# Side-chain swaps in a nanobody against a Bacteroidota acyltransferase

The target is an acyltransferase from Bacteroidota, possibly a single domain of it.

Target sequence: MEACTKIITTLSWIRGTDKGHVHIGEDTWIGPFTVIDGEYDHITLGRGVNVSSGAQILTHDTVKRCITGREYAHIDHKPTTIGDHVFIGTNAVILKGCHIGDRSVVAAGAVVLEDTIVPSDSLVYGVPAKIKPLQKPHANPLQ

Starting nanobody: DVQLVESGGGLVQPGGSLRLSCAASESIFRGNEMAWYRQGPGEQRELVAVITISGRAGYADSVKGRFTISRDNAKNMVYLLMSNLRPEDTAVYYCNRSSSEPWGQGTQVTVSS

This is the structural model for those sequences.
Amino acid sequence: MEACTKIITTLSWIRGTDKGHVHIGEDTWIGPFTVIDGEYDHITLGRGVNVSSGAQILTHDTVKRCITGREYAHIDHKPTTIGDHVFIGTNAVILKGCHIGDRSVVAAGAVVLEDTIVPSDSLVYGVPAKIKPLQKPHANPLQ
Amino acid sequence: DVQLVESGGGLVQPGGSLRLSCAASESIFRGNEMAWYRQGPGEQRELVAVITISGRAGYADSVKGRFTISRDNAKNMVYLLMSNLRPEDTAVYYCNRSSSEPWGQGTQVTVSS
């Protein structure tokens, strides 16, 4: 049996691989127009992750540098971790310091704020994102 | 085999404190984030706090600054220190590694004057 490997399209922008910051598990698919930004800190994606088109996973920002007129000179950074079998929806944004537990779904367009910790088997949705239990997929709540 | 046992609940006056404990089986605890959930009368179960293996914690907005989650990896224990309790914190509290089965029996917290 041929082992599946990670699949990354040519339209994905992945930063920090040269620094050893980016860790992507087997069977993970990273779609087009995505940003996986490990330039300033570590990003981990587990096994079997789907990163849908347009999603952005970040590890830094320059908010303080900007709003203080450069009086605060540092770039704030924190590692971001995505567990195994996580689905990240189209145009979702995951800010620095987040942890998304295994088998969770980040809904399309969700904005997951800095330092959010999501337990496994969760649905994460909205702006700013909220967290609730993920309903089992075979349950047919709407037919 | 008992997988999750919550304890430490009780009746407390508003402004009071409680410390909840959770004993988890090694298969549930090892290598996983752990969380506390609560379910009030007629409500859905909601996430209260979560803690990663390394000890990073996250909290629901309604409990930030009042609750502290911690873990003891050597003993497979998770704790929730609840301070400045309010009547709306009344619920059955559950611990788990995830938002799905298995669930323990939970521990009842009642905040009433």

The site consists mainly of the target loops His99 to Arg103 and Asp115 to Asp121, with Ser122, Ile131, Pro133 and Leu134 alongside. Numbering is sequential along each chain and follows no antibody scheme. All structures and outcomes are computed rather than measured, so every effect on binding is a prediction.

## Glutamate 33 to isoleucine, glycine 58 to asparagine

The binder's Glu33, in CDR1, rests against target Pro119 and hydrogen-bonds to Ser120, while Gly58, in CDR2, grazes target Ile117. The variant ranks lower than the start. It cannot be placed reliably, though losing the glutamate's hydrogen bonds may contribute.

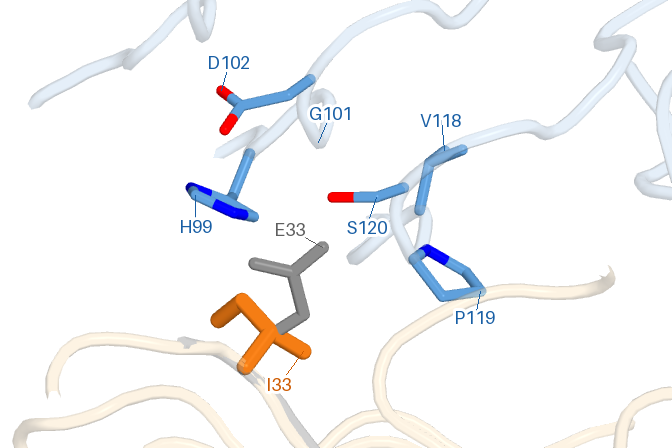
Glutamate 33 to isoleucine, overlaid on the earlier pose near Pro119 and Ser120, with the old side chain gray, the new orange and target residues blue. Each close-up shows one of several predicted models, with close polar atoms joined by dashes; only those that persist from model to model count as bonds in the text.

## Alanine 57 to lysine, arginine 97 to lysine, serine 98 to arginine

Binder Ala57 and Arg97 make only glancing contacts, whereas Ser98, in CDR3, hydrogen-bonds to target Asp121. This step also ranks lower and gives no dependable pose. Arginine may be too long to replace serine's close contact.

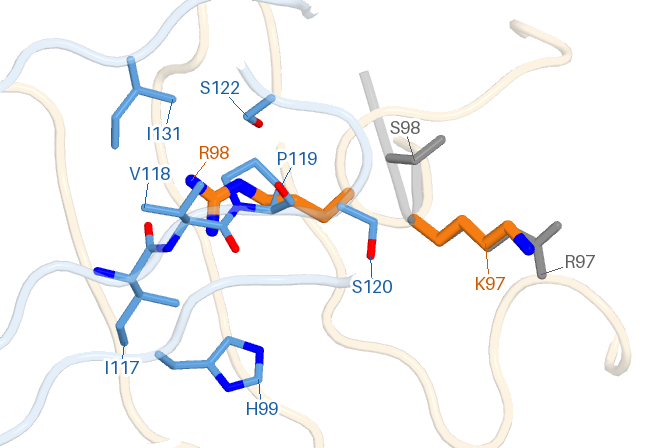
Serine 98 to arginine and arginine 97 to lysine, overlaid on the earlier pose near target Pro119 and Ser120.

## Glutamate 33 to glutamine, alanine 57 to threonine, serine 100 to arginine

Binder Glu33 bonds to target Ser120, while Ala57 and Ser100 brush target Ile117 and Asp121, respectively. Together the swaps rank lower. The pose is too uncertain to explain why.

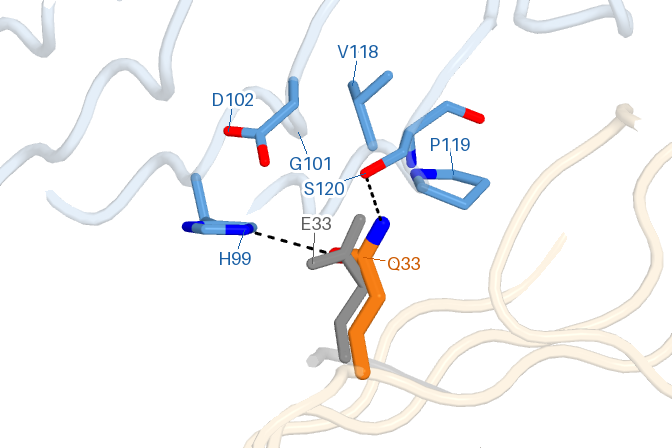
Glutamate 33 to glutamine near target His99 and Ser120.

## Arginine 56 to histidine, arginine 97 to lysine

Binder Arg56 forms a salt bridge with target Asp115 and bonds to the Gly97 backbone, while binder Arg97 skims Pro119 and Ser120 of the target. The result ranks lower, so the start remains the parent sequence. No trustworthy pose emerges, but a mostly neutral histidine would probably forfeit the bridge.

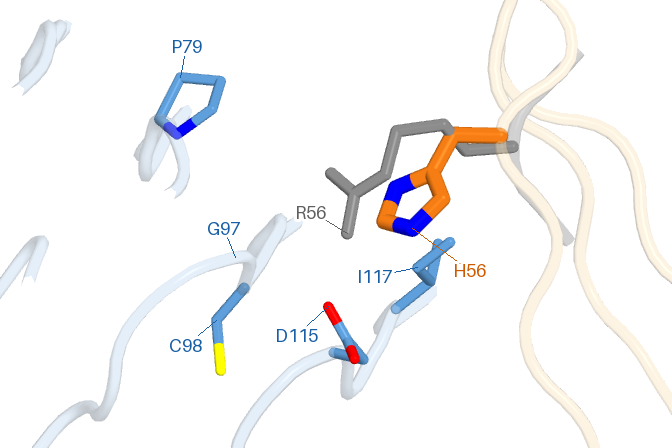
Arginine 56 to histidine near target Gly97 and Asp115.

## Valine 50 to alanine, arginine 97 to lysine, serine 100 to asparagine

Binder Val50 lies against target Ile117 and Pro119, while Arg97 and Ser100 in CDR3 make marginal contacts. This variant ranks higher and becomes the parent sequence.

Ala50 keeps only the Ile117 contact, Asn100 remains peripheral, and Lys97 sits near the like charge of target Arg103. These contacts do not explain the gain, although a smaller residue 50 may let the surfaces settle together.

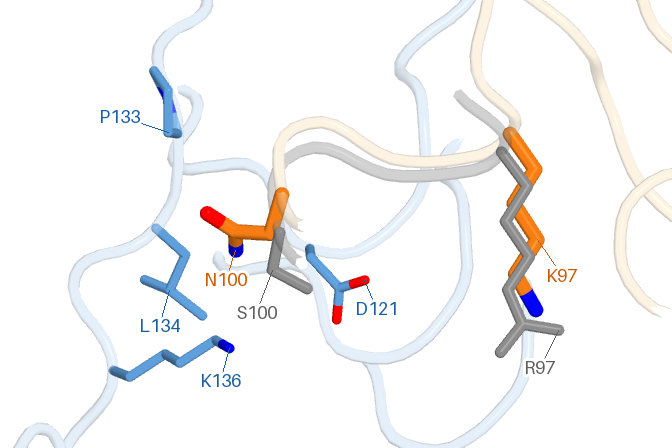
Serine 100 to asparagine and arginine 97 to lysine, with target Asp121, Pro133 and Leu134.

## Arginine 56 to tyrosine, glycine 58 to proline

Binder Arg56 now hydrogen-bonds to target Thr81 and the backbones of Pro79 and Gly97, while Gly58 grazes target Asp115 and Ile117. The pair ranks lower. Tyr56 meets target Thr81 and Pro58 meets His99 and Ile117, but the pose shifts. Lost hydrogen bonds, and binder Glu33 approaching the target's acidic Asp102, probably outweigh this packing.

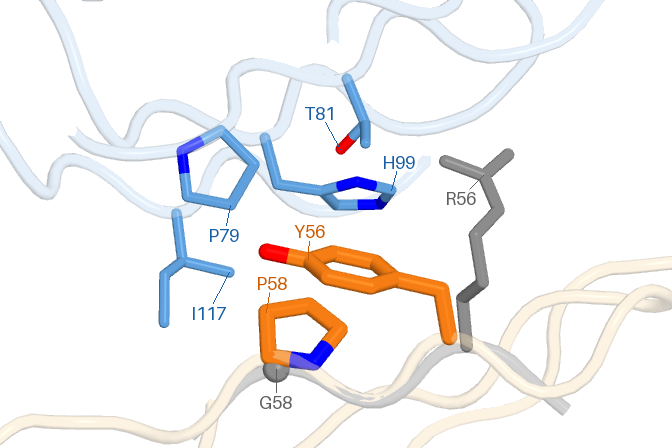
Arginine 56 to tyrosine and glycine 58 to proline near target Thr81 and Ile117, with the old binder overlaid on the new pose.

## Arginine 56 to lysine, serine 98 to alanine

Binder Arg56 holds the same bonds, and Ser98 hydrogen-bonds to target Ser120 and Asp121. Swapping both ranks lower. Lys56 forms a salt bridge with target Asp115 but approaches Lys78, and Ala98 keeps contact without hydrogen bonding. Either repulsion or the lost hydrogen bonds could be responsible.

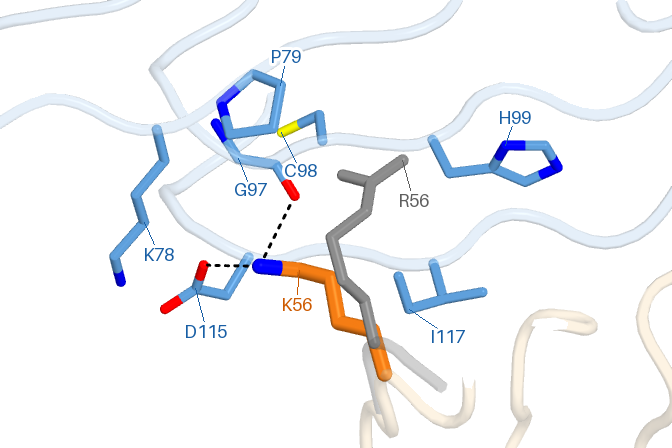
Arginine 56 to lysine near target Lys78 and Asp115.

## Glutamate 33 to isoleucine, glycine 58 to asparagine, on the current parent sequence

Here binder Glu33 hydrogen-bonds to target His99 and Ser120, and Gly58 still scarcely reaches the target. The variant ranks far higher, and both swaps are carried forward.

Ile33 lies against target His99 and Ile117, while Asn58 contacts Ile117 and bonds to the Asp115 backbone. Binder Lys97 also gains a backbone bond to target Ser120. Nonpolar cover for Ile117 with a hydrogen bond at its edge plausibly explains the gain. The same pair ranks lower in the first step, so its value depends on the intervening swaps, perhaps on room left by Ala50.

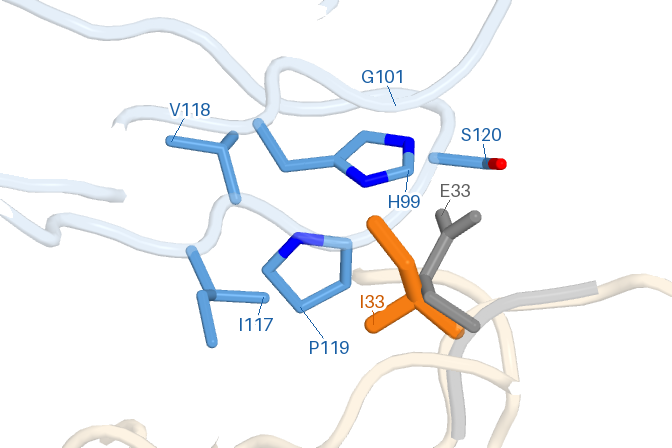
Glutamate 33 to isoleucine near target His99 and Ile117.

## Isoleucine 33 to valine, serine 98 to glycine

Binder Ile33 covers target His99 and Ile117, and Ser98 bonds to target Ser120 and Asp121. The smaller pair ranks far lower. Val33 retains both contacts and adds target Pro119, but Gly98 loses serine's hydrogen bonds and Asn58 loses its bond to target Asp115. These polar losses are a likely cause.

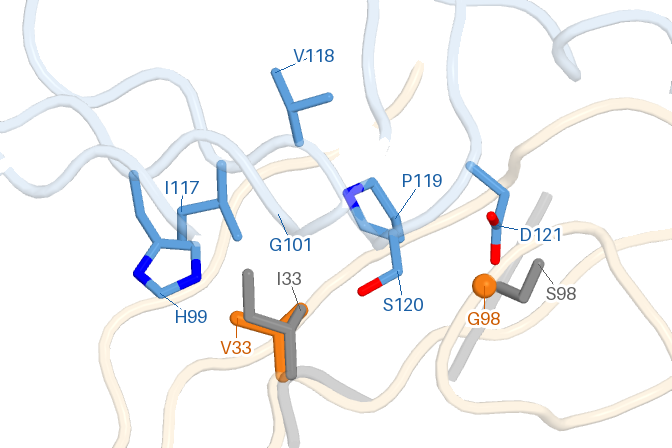
Isoleucine 33 to valine and serine 98 to glycine near target Ile117, Ser120 and Asp121.

## Serine 54 to glutamate, arginine 56 to histidine

Binder Ser54 has no persistent contact, and Arg56 now bonds only to the backbone of target Gly97. This step ranks higher and supplies the new parent sequence. Glu54 stays free and His56 just reaches target His99 and Ile117, leaving the gain unexplained. Arginine may be easier to spare once its salt bridge is gone.

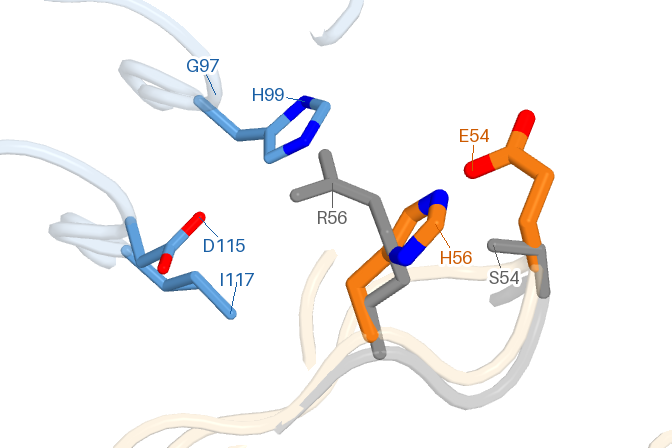
Arginine 56 to histidine and serine 54 to glutamate, with target Gly97, His99 and Ile117.

## Glycine 31 to arginine, isoleucine 53 to phenylalanine, serine 99 to threonine

Of these binder residues, only Ser99 steadily engages the target, bonding to Ser122 and the Ser120 backbone and resting against Pro133. The combination ranks lower. Arg31 and Phe53 find no partner, while Thr99 trades the Ser122 bond for one to the target's Asp121 backbone, possibly a poorer fit.

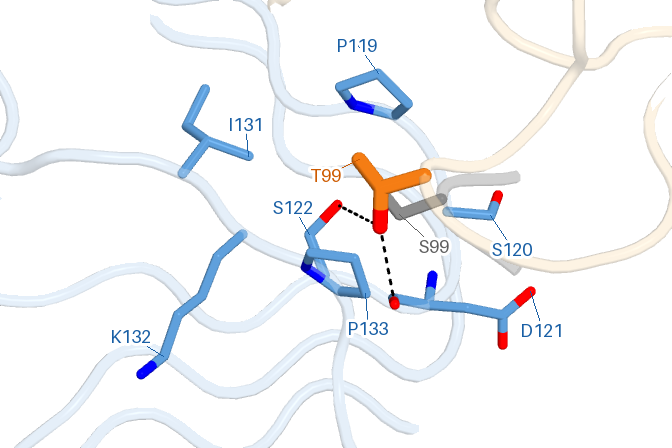
Serine 99 to threonine near target Asp121, Ser122 and Pro133.

## Serine 99 to threonine, glutamate 101 to glycine

Binder Ser99 starts with those same contacts, and Glu101 has no lasting ones. These swaps rank far lower. Thr99 preserves serine's contacts, but neighboring Asn100 loses its bond to the target's Asp121 backbone. Glycine may loosen CDR3, although threonine could share the blame.

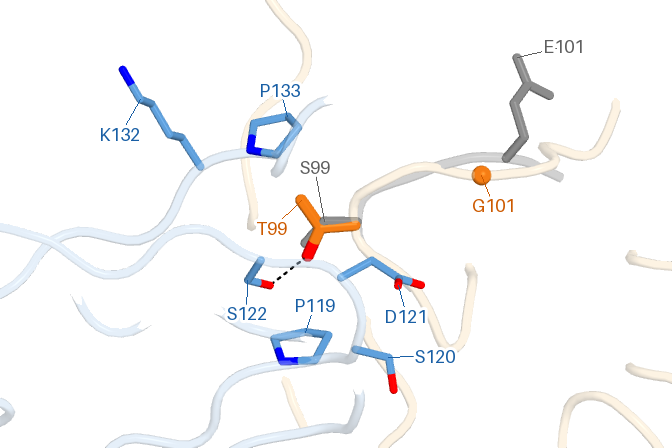
Serine 99 to threonine and glutamate 101 to glycine, with target Asp121 and Ser122.

## Isoleucine 33 to threonine, serine 99 to lysine

Binder Ile33 contacts target His99 and Ile117, while Ser99 fits against target Ser122 and Pro133. The variant ranks far lower, with its placement unresolved. Threonine offers less nonpolar surface, and lysine may overfill serine's niche.

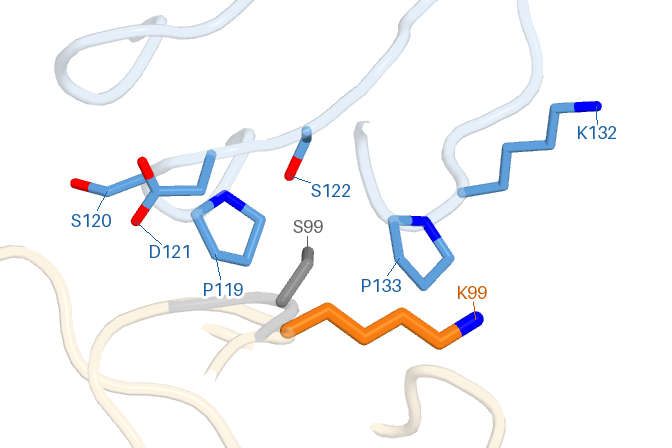
Serine 99 to lysine, overlaid on the earlier pose near target Ser122 and Pro133.

## Alanine 50 to isoleucine, asparagine 58 to methionine

Both binder residues contact target Ile117, and Asn58 bonds to the Asp115 backbone. The more hydrophobic pair ranks far lower and has no reliable pose. Isoleucine may crowd the interface, and methionine lacks the amide needed for that bond.

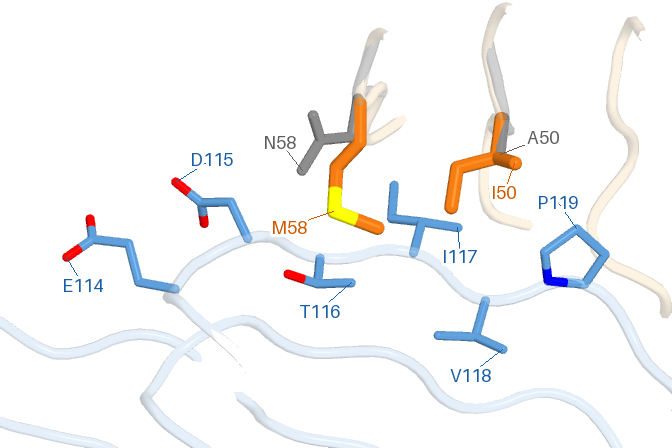
Asparagine 58 to methionine and alanine 50 to isoleucine, overlaid on the earlier pose near target Asp115 and Ile117.

## Threonine 52 to valine, serine 98 to glutamate

Binder Thr52 rests against target His99 and Ile117, and Ser98 bonds to target Asp121. This step ranks far lower. Its pose is uncertain, but glutamate could repel Asp121, and removing threonine's hydroxyl may also matter.

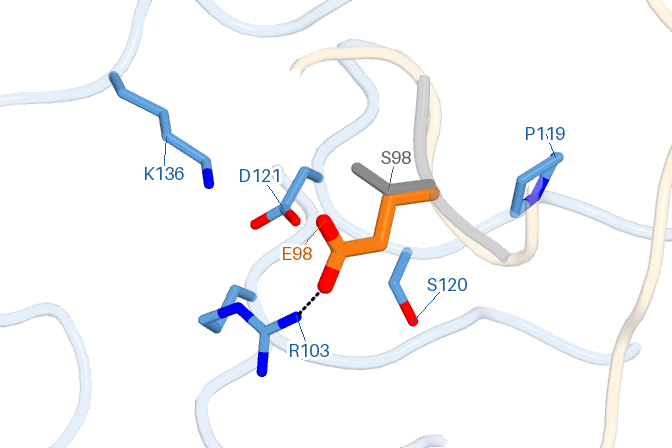
Serine 98 to glutamate near target Ser120 and Asp121.

## What the predictions favor

The best design ranks far higher than the start and has a confidently predicted interface. It carries Ile33, Ala50, Glu54, His56, Asn58, Lys97 and Asn100.

Final sequence: DVQLVESGGGLVQPGGSLRLSCAASESIFRGNIMAWYRQGPGEQRELVAAITIEGHANYADSVKGRFTISRDNAKNMVYLLMSNLRPEDTAVYYCNKSSNEPWGQGTQVTVSS

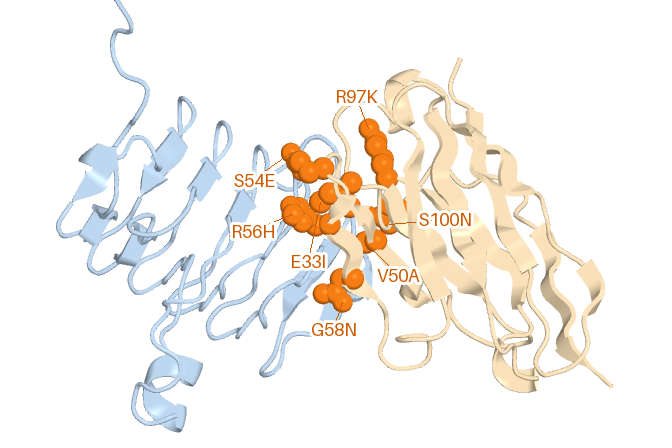
The final complex, with the target pale blue, the binder pale orange and changed side chains as orange spheres.

Around target His99 and Ile117, the predictions favor closely fitted packing: nonpolar Ile33, small Ala50 and compact Thr52, with the Asn58 amide reaching the target's Asp115 backbone. Framework Leu47 covers target Pro119.

In CDR3 they favor small polar side chains. Ser98 bonds to target Asp121, Ser99 to Ser122, and Asn100 to the backbones of Asp121 and Leu134. The binder backbone at Lys97 and Ser99 pairs with target Ser120.

Because swaps come in groups, individual effects remain inferences. With that caution, the predictions argue against long charged residues at binder positions 98 and 99, removal of the Ser98 hydroxyl, added glycines in CDR3, and bulky hydrophobic residues at positions 50 and 58.